Target, the Tir chaperone protein (CesT) from Caballeronia: MQEWHKALLTDFCEVVDIPASDQVLSGGSIDVDGFSVDFLDLEDDESALYVNFHYGIVTAGRTYTVFRLLLEANLLVYAKDDARLGLDPSTGGVILFLRFSEDAGLDGEQLSDILSHYADHARYWRTQIFEASDEMYEGVARGDYTWLQV

Starting binder, a 65-residue minibinder: MDFSKFNLDLTEEELEELLEMADAIIEHFKEEEKESGSKDKKIIDRQIVENIEFMKEVLEYFRNN

A model of the two together, with the target as the first chain:
């Protein structure tokens, strides 16, 4: 973990009143409104902090719909915070991948606000996509991309 | 890679449709790469393609069993 990552995460932990533990600063996860969130760095992109926001496990019988939506998201992306959706190789669930450049000058309060915002998006996916009735497919067929809005 | 974590209940037709869609999206990003773009955009576009290629690996595994 780069020093500026640790400084940002320490500031964030202070803002949200949680300990800046070695687990958080060393790539551990936190809970945001019932969703697991990981902080990481990539050696080939040390200028950025990466965030994995775990949206949940695909419900049986929804595999086609979820895969189609994940693929469509990449063509229709409103790429705020470099957001993109994909599969988690470890769990088989859906992850929202976020990237924050050091040059963006993000502070802990801004990070806290952003994570709260994506928790709302994750809750939408849980309730309206993973657990929703088949009636929701009518909205998708008409190009209703509420599941992309953040 | 342990693909058993993916609970795929797809018909052969659904699987072929998803693979064709994934290929089309990858081709879209390859055509876009020929255009000028920022370093950050290129990093993100590459990561999107990598995510889609992983989705293809999962689909191909279940096609072949």
């Amino acid at each position: 973990m780069q020093e500026w990552h640790k400084a940002l995460l320490t500031d964030f932990c202070e803002v949200v009143d949680i300990p800046a533990s070695d687990q958080v600063l060393s790539g551990g996860s936190i809970d945001v409104d019932g969703f697991s969130v990981d902080f990481l760095d990539l050696e080939d992109d040390e200028s950025a902090l990466y965030v994995n926001f775990h949206y949940g496990i695909v419900t049986a019988g929804r595999t086609y719909t979820v895969f189609r939506l994940l693929l469509e998201a990449n063509l229709l992306v409103y790429a705020k915070d470099d957001a993109r959706l994909g599969l988690d190789p470890s769990t088989g669930g859906v992850i929202l991948f976020l990237r924050f450049s050091e040059d963006a000058g993000l502070d802990g309060e801004q990070l806290s606000d952003i994570l709260s915002h994506y928790a709302d998006h994750a809750r939408y996916w849980r309730t309206q996509i993973f657990e929703a009735s088949d009636e929701m497919y009518e909205g998708v067929a008409r190009g209703d991309y509420t599941w992309l809005q953040v | 890679m342990d693909f058993s974590k993916f609970n795929l209940d797809l018909t052969e037709e659904e699987l072929e449709e998803l693979l064709e869609m994934a290929d089309a999206i990858i081709e879209h990003f390859k055509e876009e790469e020929k255009e000028s773009g920022s370093k950050d955009k290129k990093i993100i576009d590459r990561q999107i393609v990598e995510n889609i290629e992983f989705m293809k690996e999962v689909l191909e595994y279940f096609r072949n069993n």

The site combines a helical face of the target (T63 to L75) with neighboring strands bearing Y50, R84, L87 and R99 and a loop around P89. The binder meets it with an N-terminal loop and two helices. All structures and outcomes here are computed, coming from comparisons of predicted interfaces rather than from measurement.

## Mutant 1: A22G/M55N

The modelled interface deteriorates sharply. Binder M55 lies against target F67, L70, L71 and L87, while the shorter, polar asparagine reaches only F67 and L87. Glycine at 22 nearly loses target L71 and may also loosen the first helix. Both mutations withdraw nonpolar surface from a hydrophobic patch, a likely cause.

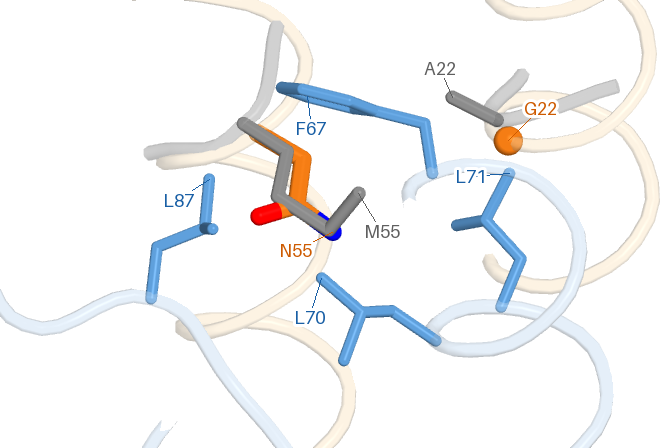
M55N and A22G near target F67, L70, L71 and L87, with old side chains gray, new ones orange and target residues blue. These views use one predicted model apiece and draw its polar contacts as dashes; the text follows the consensus of the predictions, so the two can differ.

## Mutant 2: F6W/F29I

The model sees little difference. In the binder's loop, tryptophan keeps target G92 but gives up L87, and isoleucine at 29 loses only a marginal touch on target N74. The starting design remains the current lead.

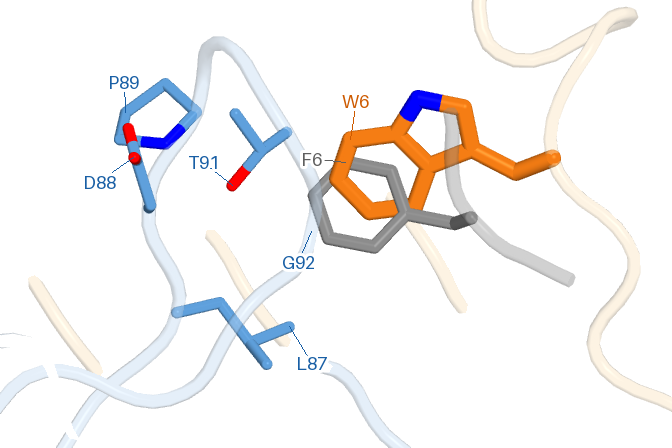
F6W beside target L87, P89 and G92.

## Mutant 3: E17D/M21R

Predicted binding is essentially unchanged. Aspartate preserves the hydrogen bond to target Y64. Arginine trades methionine's packing on target L71 for a salt bridge with E72, perhaps an even exchange.

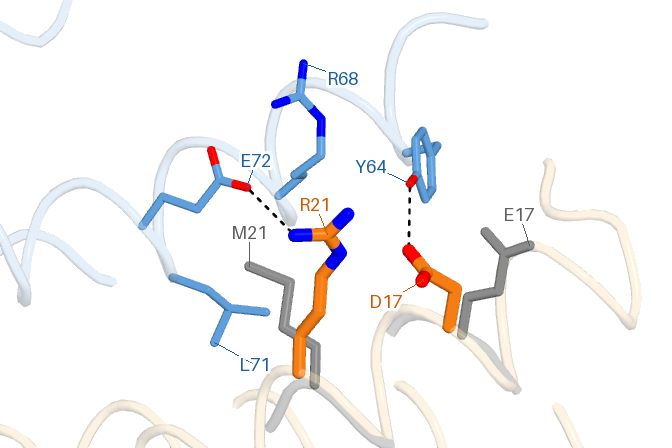
M21R and E17D with target Y64, R68, L71 and E72.

## Mutant 4: E14P/L18I

This pair is expected to hurt. Both new residues still meet target Y64, and I18 even adds L71, but binder L10 leaves target T63 and Y64. Proline and beta-branched isoleucine suit helices less well than the originals and may shift the adjoining loop.

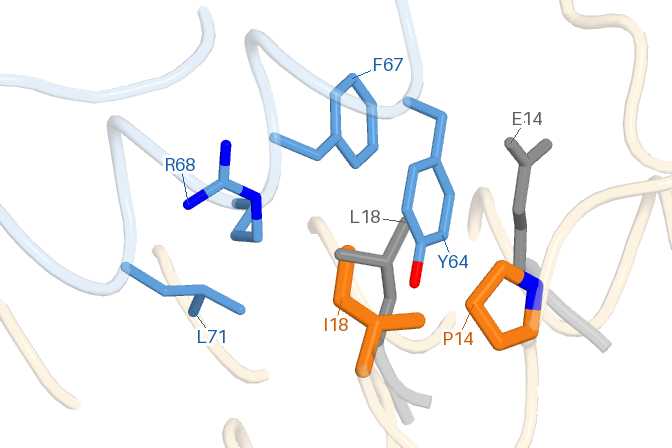
L18I and E14P with target Y64, F67, R68 and L71.

## Mutant 5: L8M/L18A

By the model, this mutant is less likely to bind. Methionine retains the contacts of binder L8 with target T63 and F67. Alanine, however, is too short to fill the place of L18 among target Y64, F67 and R68, making it the likelier culprit.

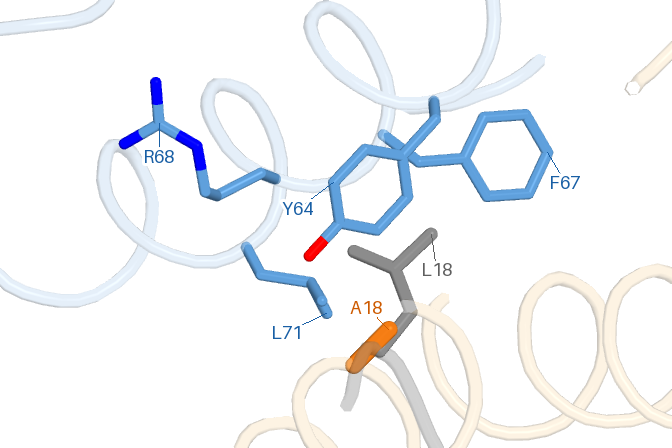
L18A facing target Y64, F67 and R68.

## Mutant 6: L8I/E14S

The modelled interface holds level. Residue 8 moves from target T63 and F67 to A60 and G61, while serine still touches target Y64. The binder's loop apparently has more than one workable arrangement.

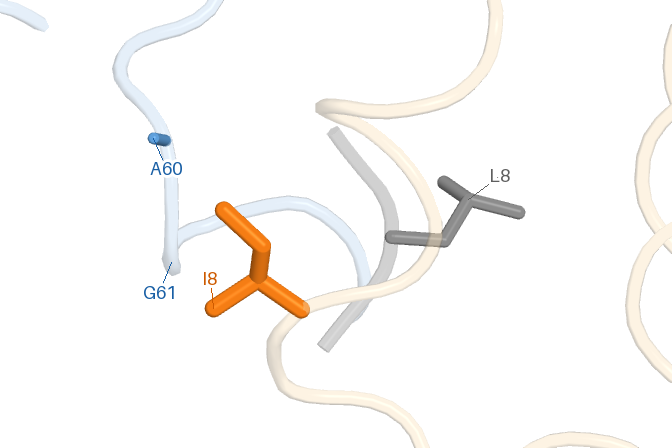
L8I near target A60 and G61, with the old binder laid onto the new pose.

## Mutant 7: L10Y/L18A

Binding is predicted to suffer badly. The model cannot place this binder reliably, so its new contacts are unknown. Both leucines had rested on target Y64, and enlarging one while shortening the other may undo that fit.

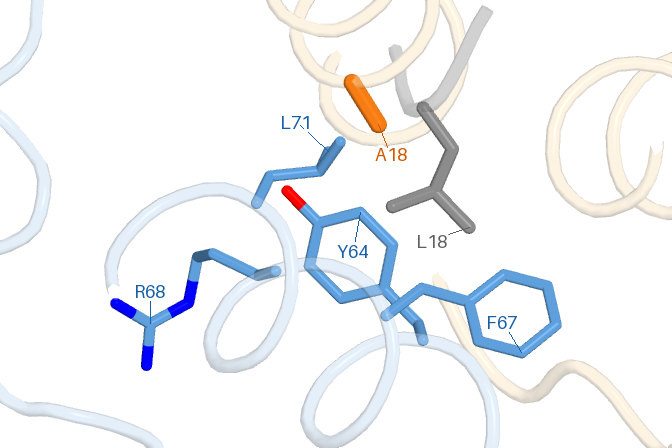
L18A with target Y64, F67, R68 and L71.

## Mutant 8: L10I/A22V

These mutations are expected to be neutral. Isoleucine keeps target T63 and Y64, and valine keeps L71. Both positions seem to tolerate a modest change that stays aliphatic.

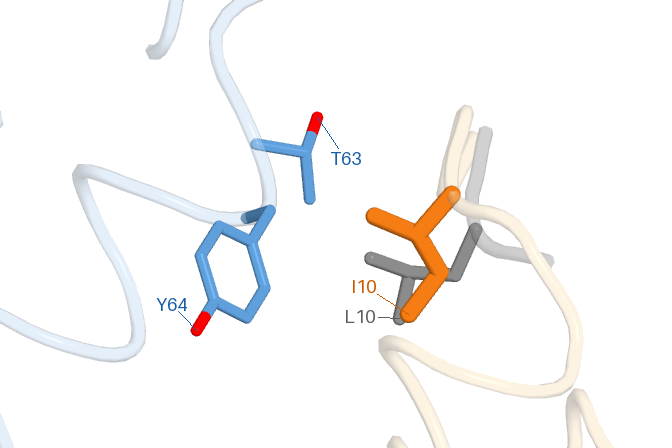
L10I against target T63 and Y64.

## Mutant 9: E14K/L59Y

The modelled interface deteriorates. Lysine still lies on target Y64, and tyrosine extends from target F67 to L71. Elsewhere the binder's loop rearranges, letting go of target L87, S90 and T91. The larger ring may displace it, though the charge reversal could also matter.

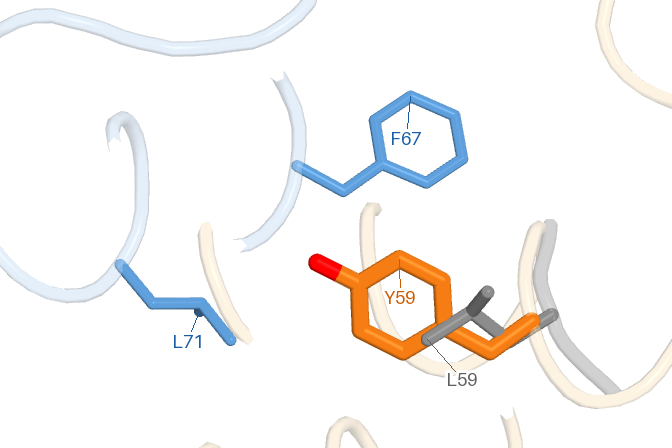
L59Y beside target F67 and L71.

## Mutant 10: D9G/E17Q

The model makes binding less likely. Glutamine keeps the hydrogen bond to target Y64, and binder D9 only grazed target G61 and T63, so the contacts offer little explanation. Glycine may make the loop too flexible.

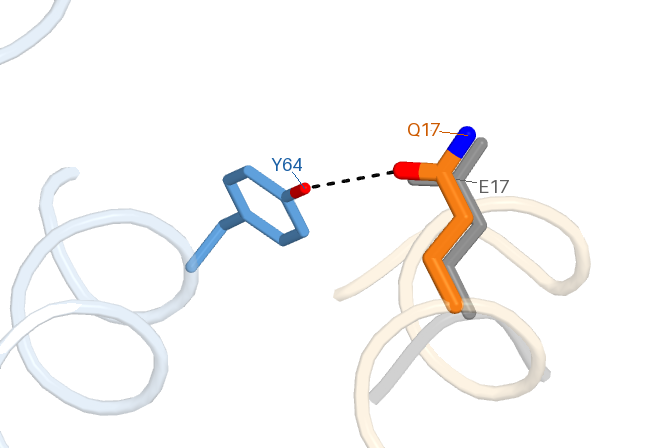
E17Q next to target Y64.

## Mutant 11: I44V/F54L

The modelled interface improves, and this mutant becomes the current lead. Both second-helix residues shrink: V44 keeps target D82 but leaves R99, and L54 keeps target P89 but leaves L87. Meanwhile binder F3 and F6 settle onto target P89, with F6 also reaching D88. Removing the ring at 54 may make room for them, although neither mutation is tested alone.

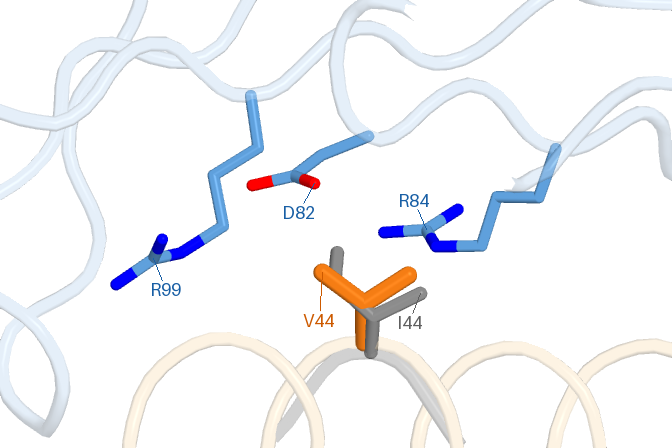
I44V near target D82, R84 and R99.

## Mutant 12: F3W/V44H

Against the new lead, these changes are expected to hurt. Tryptophan stays on target P89, and histidine adds a hydrogen bond to target D82. Yet binder Q47 loses its packing on target Y50 and its hydrogen bond to R84, suggesting that the new bond costs a neighbor its fit.

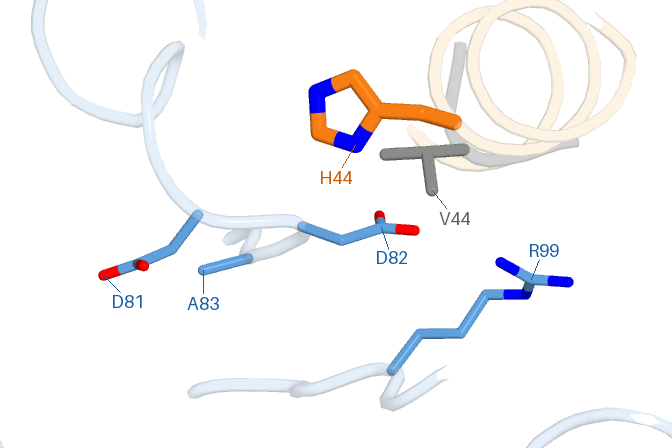
V44H among target D81, D82, A83 and R99.

## Mutant 13: L10Y/E14I

Predicted binding falls steeply. Neither new residue holds on to the target, giving up T63 and Y64, and binder F3 and F6 come off target P89. Both mutants carrying L10Y fare very poorly, which suggests that tyrosine is too bulky here, though it always comes with another mutation.

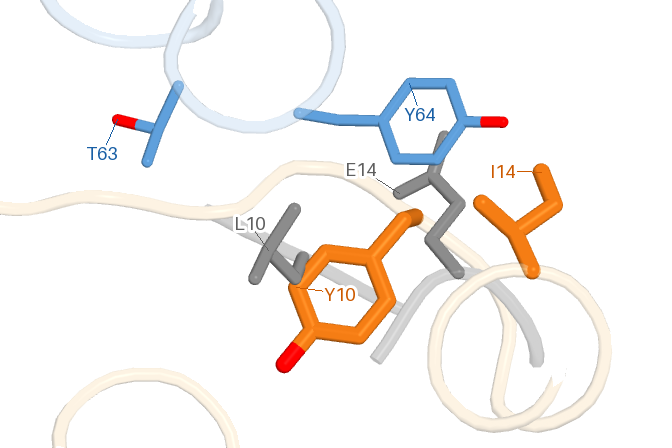
L10Y and E14I with target T63 and Y64.

## Mutant 14: L8V/K34R

This mutant is more likely to bind, by the model, and takes over as the current lead. Valine keeps target T63 but leaves F67, while binder N7 gains target A60. Residue 34 has no lasting contact before or after. These small shifts do not clearly account for the gain.

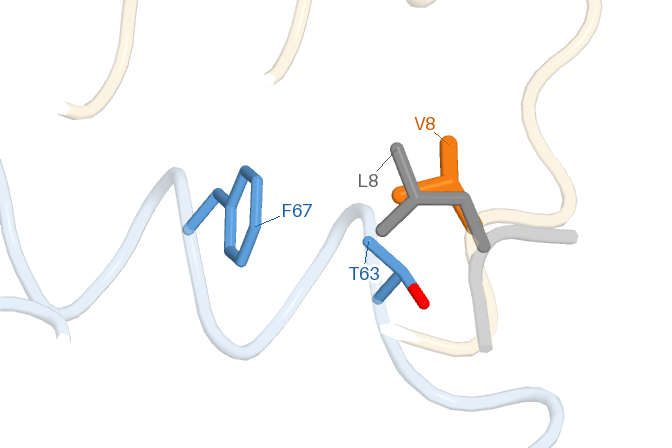
L8V near target T63 and F67.

## Mutant 15: M21H/N51W

The predicted interface gets worse. Histidine loses methionine's contact with target R68. Tryptophan gives up asparagine's hydrogen bond to target R84, but spreads over L70, L71 and L85 and bonds to the L85 backbone. Broader contact need not mean better fit, and either mutation could be responsible.

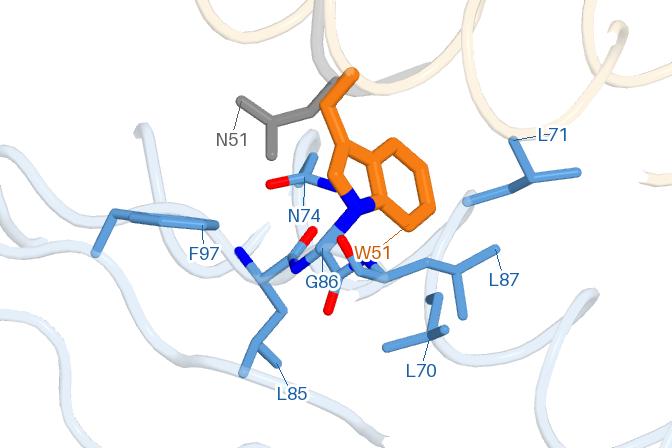
N51W among target L70, L71, L85 and G86.

## Mutant 16: F29I/M55R

The pair is expected to weaken binding. In the current lead, binder F29 covers target N74, L75 and A79, all of which isoleucine abandons. Arginine at 55 hydrogen-bonds to target N74 but loses L71 and brings a charge among F67, L70 and L87. Since F29I appeared earlier without harm, that charge is suspect, but F29 then had less contact to lose.

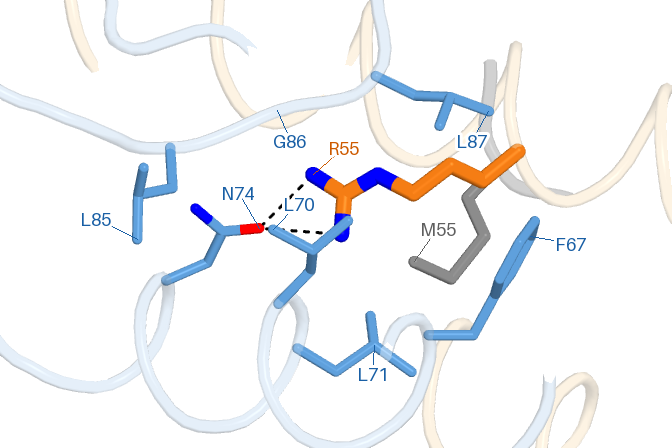
M55R with target F67, L70, L71, N74 and L87.

## Mutant 17: I48T/M55L

The modelled interface improves, making this the current lead. Leucine loses target L70 but keeps F67, L71 and L87 under a nonpolar side chain. Threonine stays on target R84 and exchanges A79 for N74, polar company that may suit its hydroxyl. Binder N51 also gains a hydrogen bond to the target L85 backbone. The credit cannot be divided between the mutations.

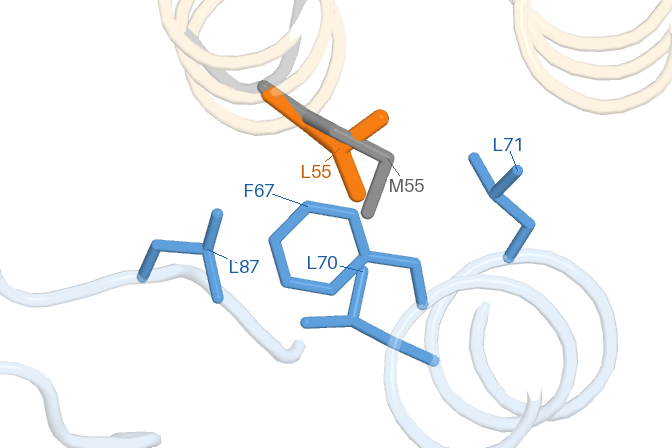
M55L against target F67, L70, L71 and L87.

## Mutant 18: F6K/Q47L

By the model, binding becomes far less likely. Binder F6 nestles among target V58, L87, D88, P89 and G92, and lysine keeps none of them. Leucine at 47 still touches target Y50 and R84 but cannot form glutamine's hydrogen bonds. Both losses plausibly contribute.

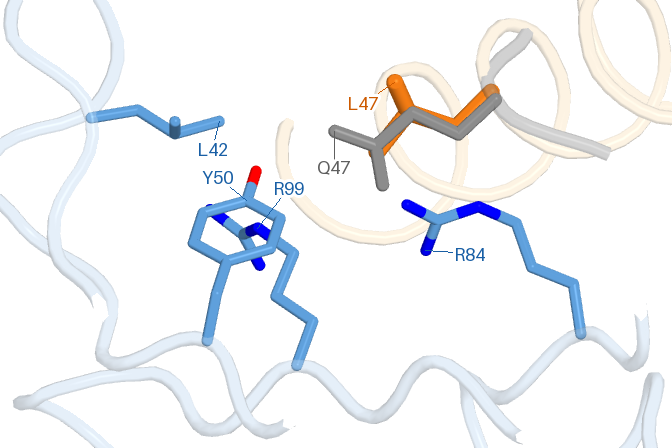
Q47L near target L42, Y50, R84 and R99.

## The resulting design

Mutant 17 is the best overall, carrying L8V/K34R/I44V/I48T/F54L/M55L. Its interface is confidently modelled, and its predicted binding is far better than that of the start.

Final binder: MDFSKFNVDLTEEELEELLEMADAIIEHFKEEERESGSKDKKIVDRQTVENIELLKEVLEYFRNN

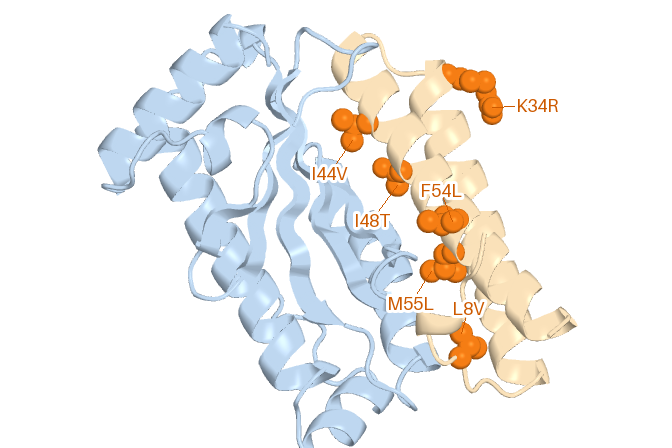
The final complex, with the target pale blue, the binder pale orange and side chains that differ from the start as orange spheres.

## What this target asks of a binder

The predictions favor aliphatic side chains along the target helix: leucine or isoleucine at binder position 10 and leucine at 18 around target Y64, alanine or valine at 22 against target L71, and leucine or methionine at 55 over target F67, L71 and L87. At the target's P89 loop, they favor an aromatic residue at binder position 6, with leucine at 54 nearby.

Toward the target's strands, the favored designs use polar partners: binder Q47 for target Y50 and R84, binder N51 for the target L85 backbone, and binder D40 for target R99, alongside compact residues at 44 and 48.

The predictions disfavor tyrosine at binder position 10, alanine at 18, polar or charged residues at 55, and glycine or proline in the first helix. Larger rings at 44, 51 and 59 also accompany poorer outcomes despite adding contacts. Because every mutation comes paired with another, these single-position preferences remain inferences.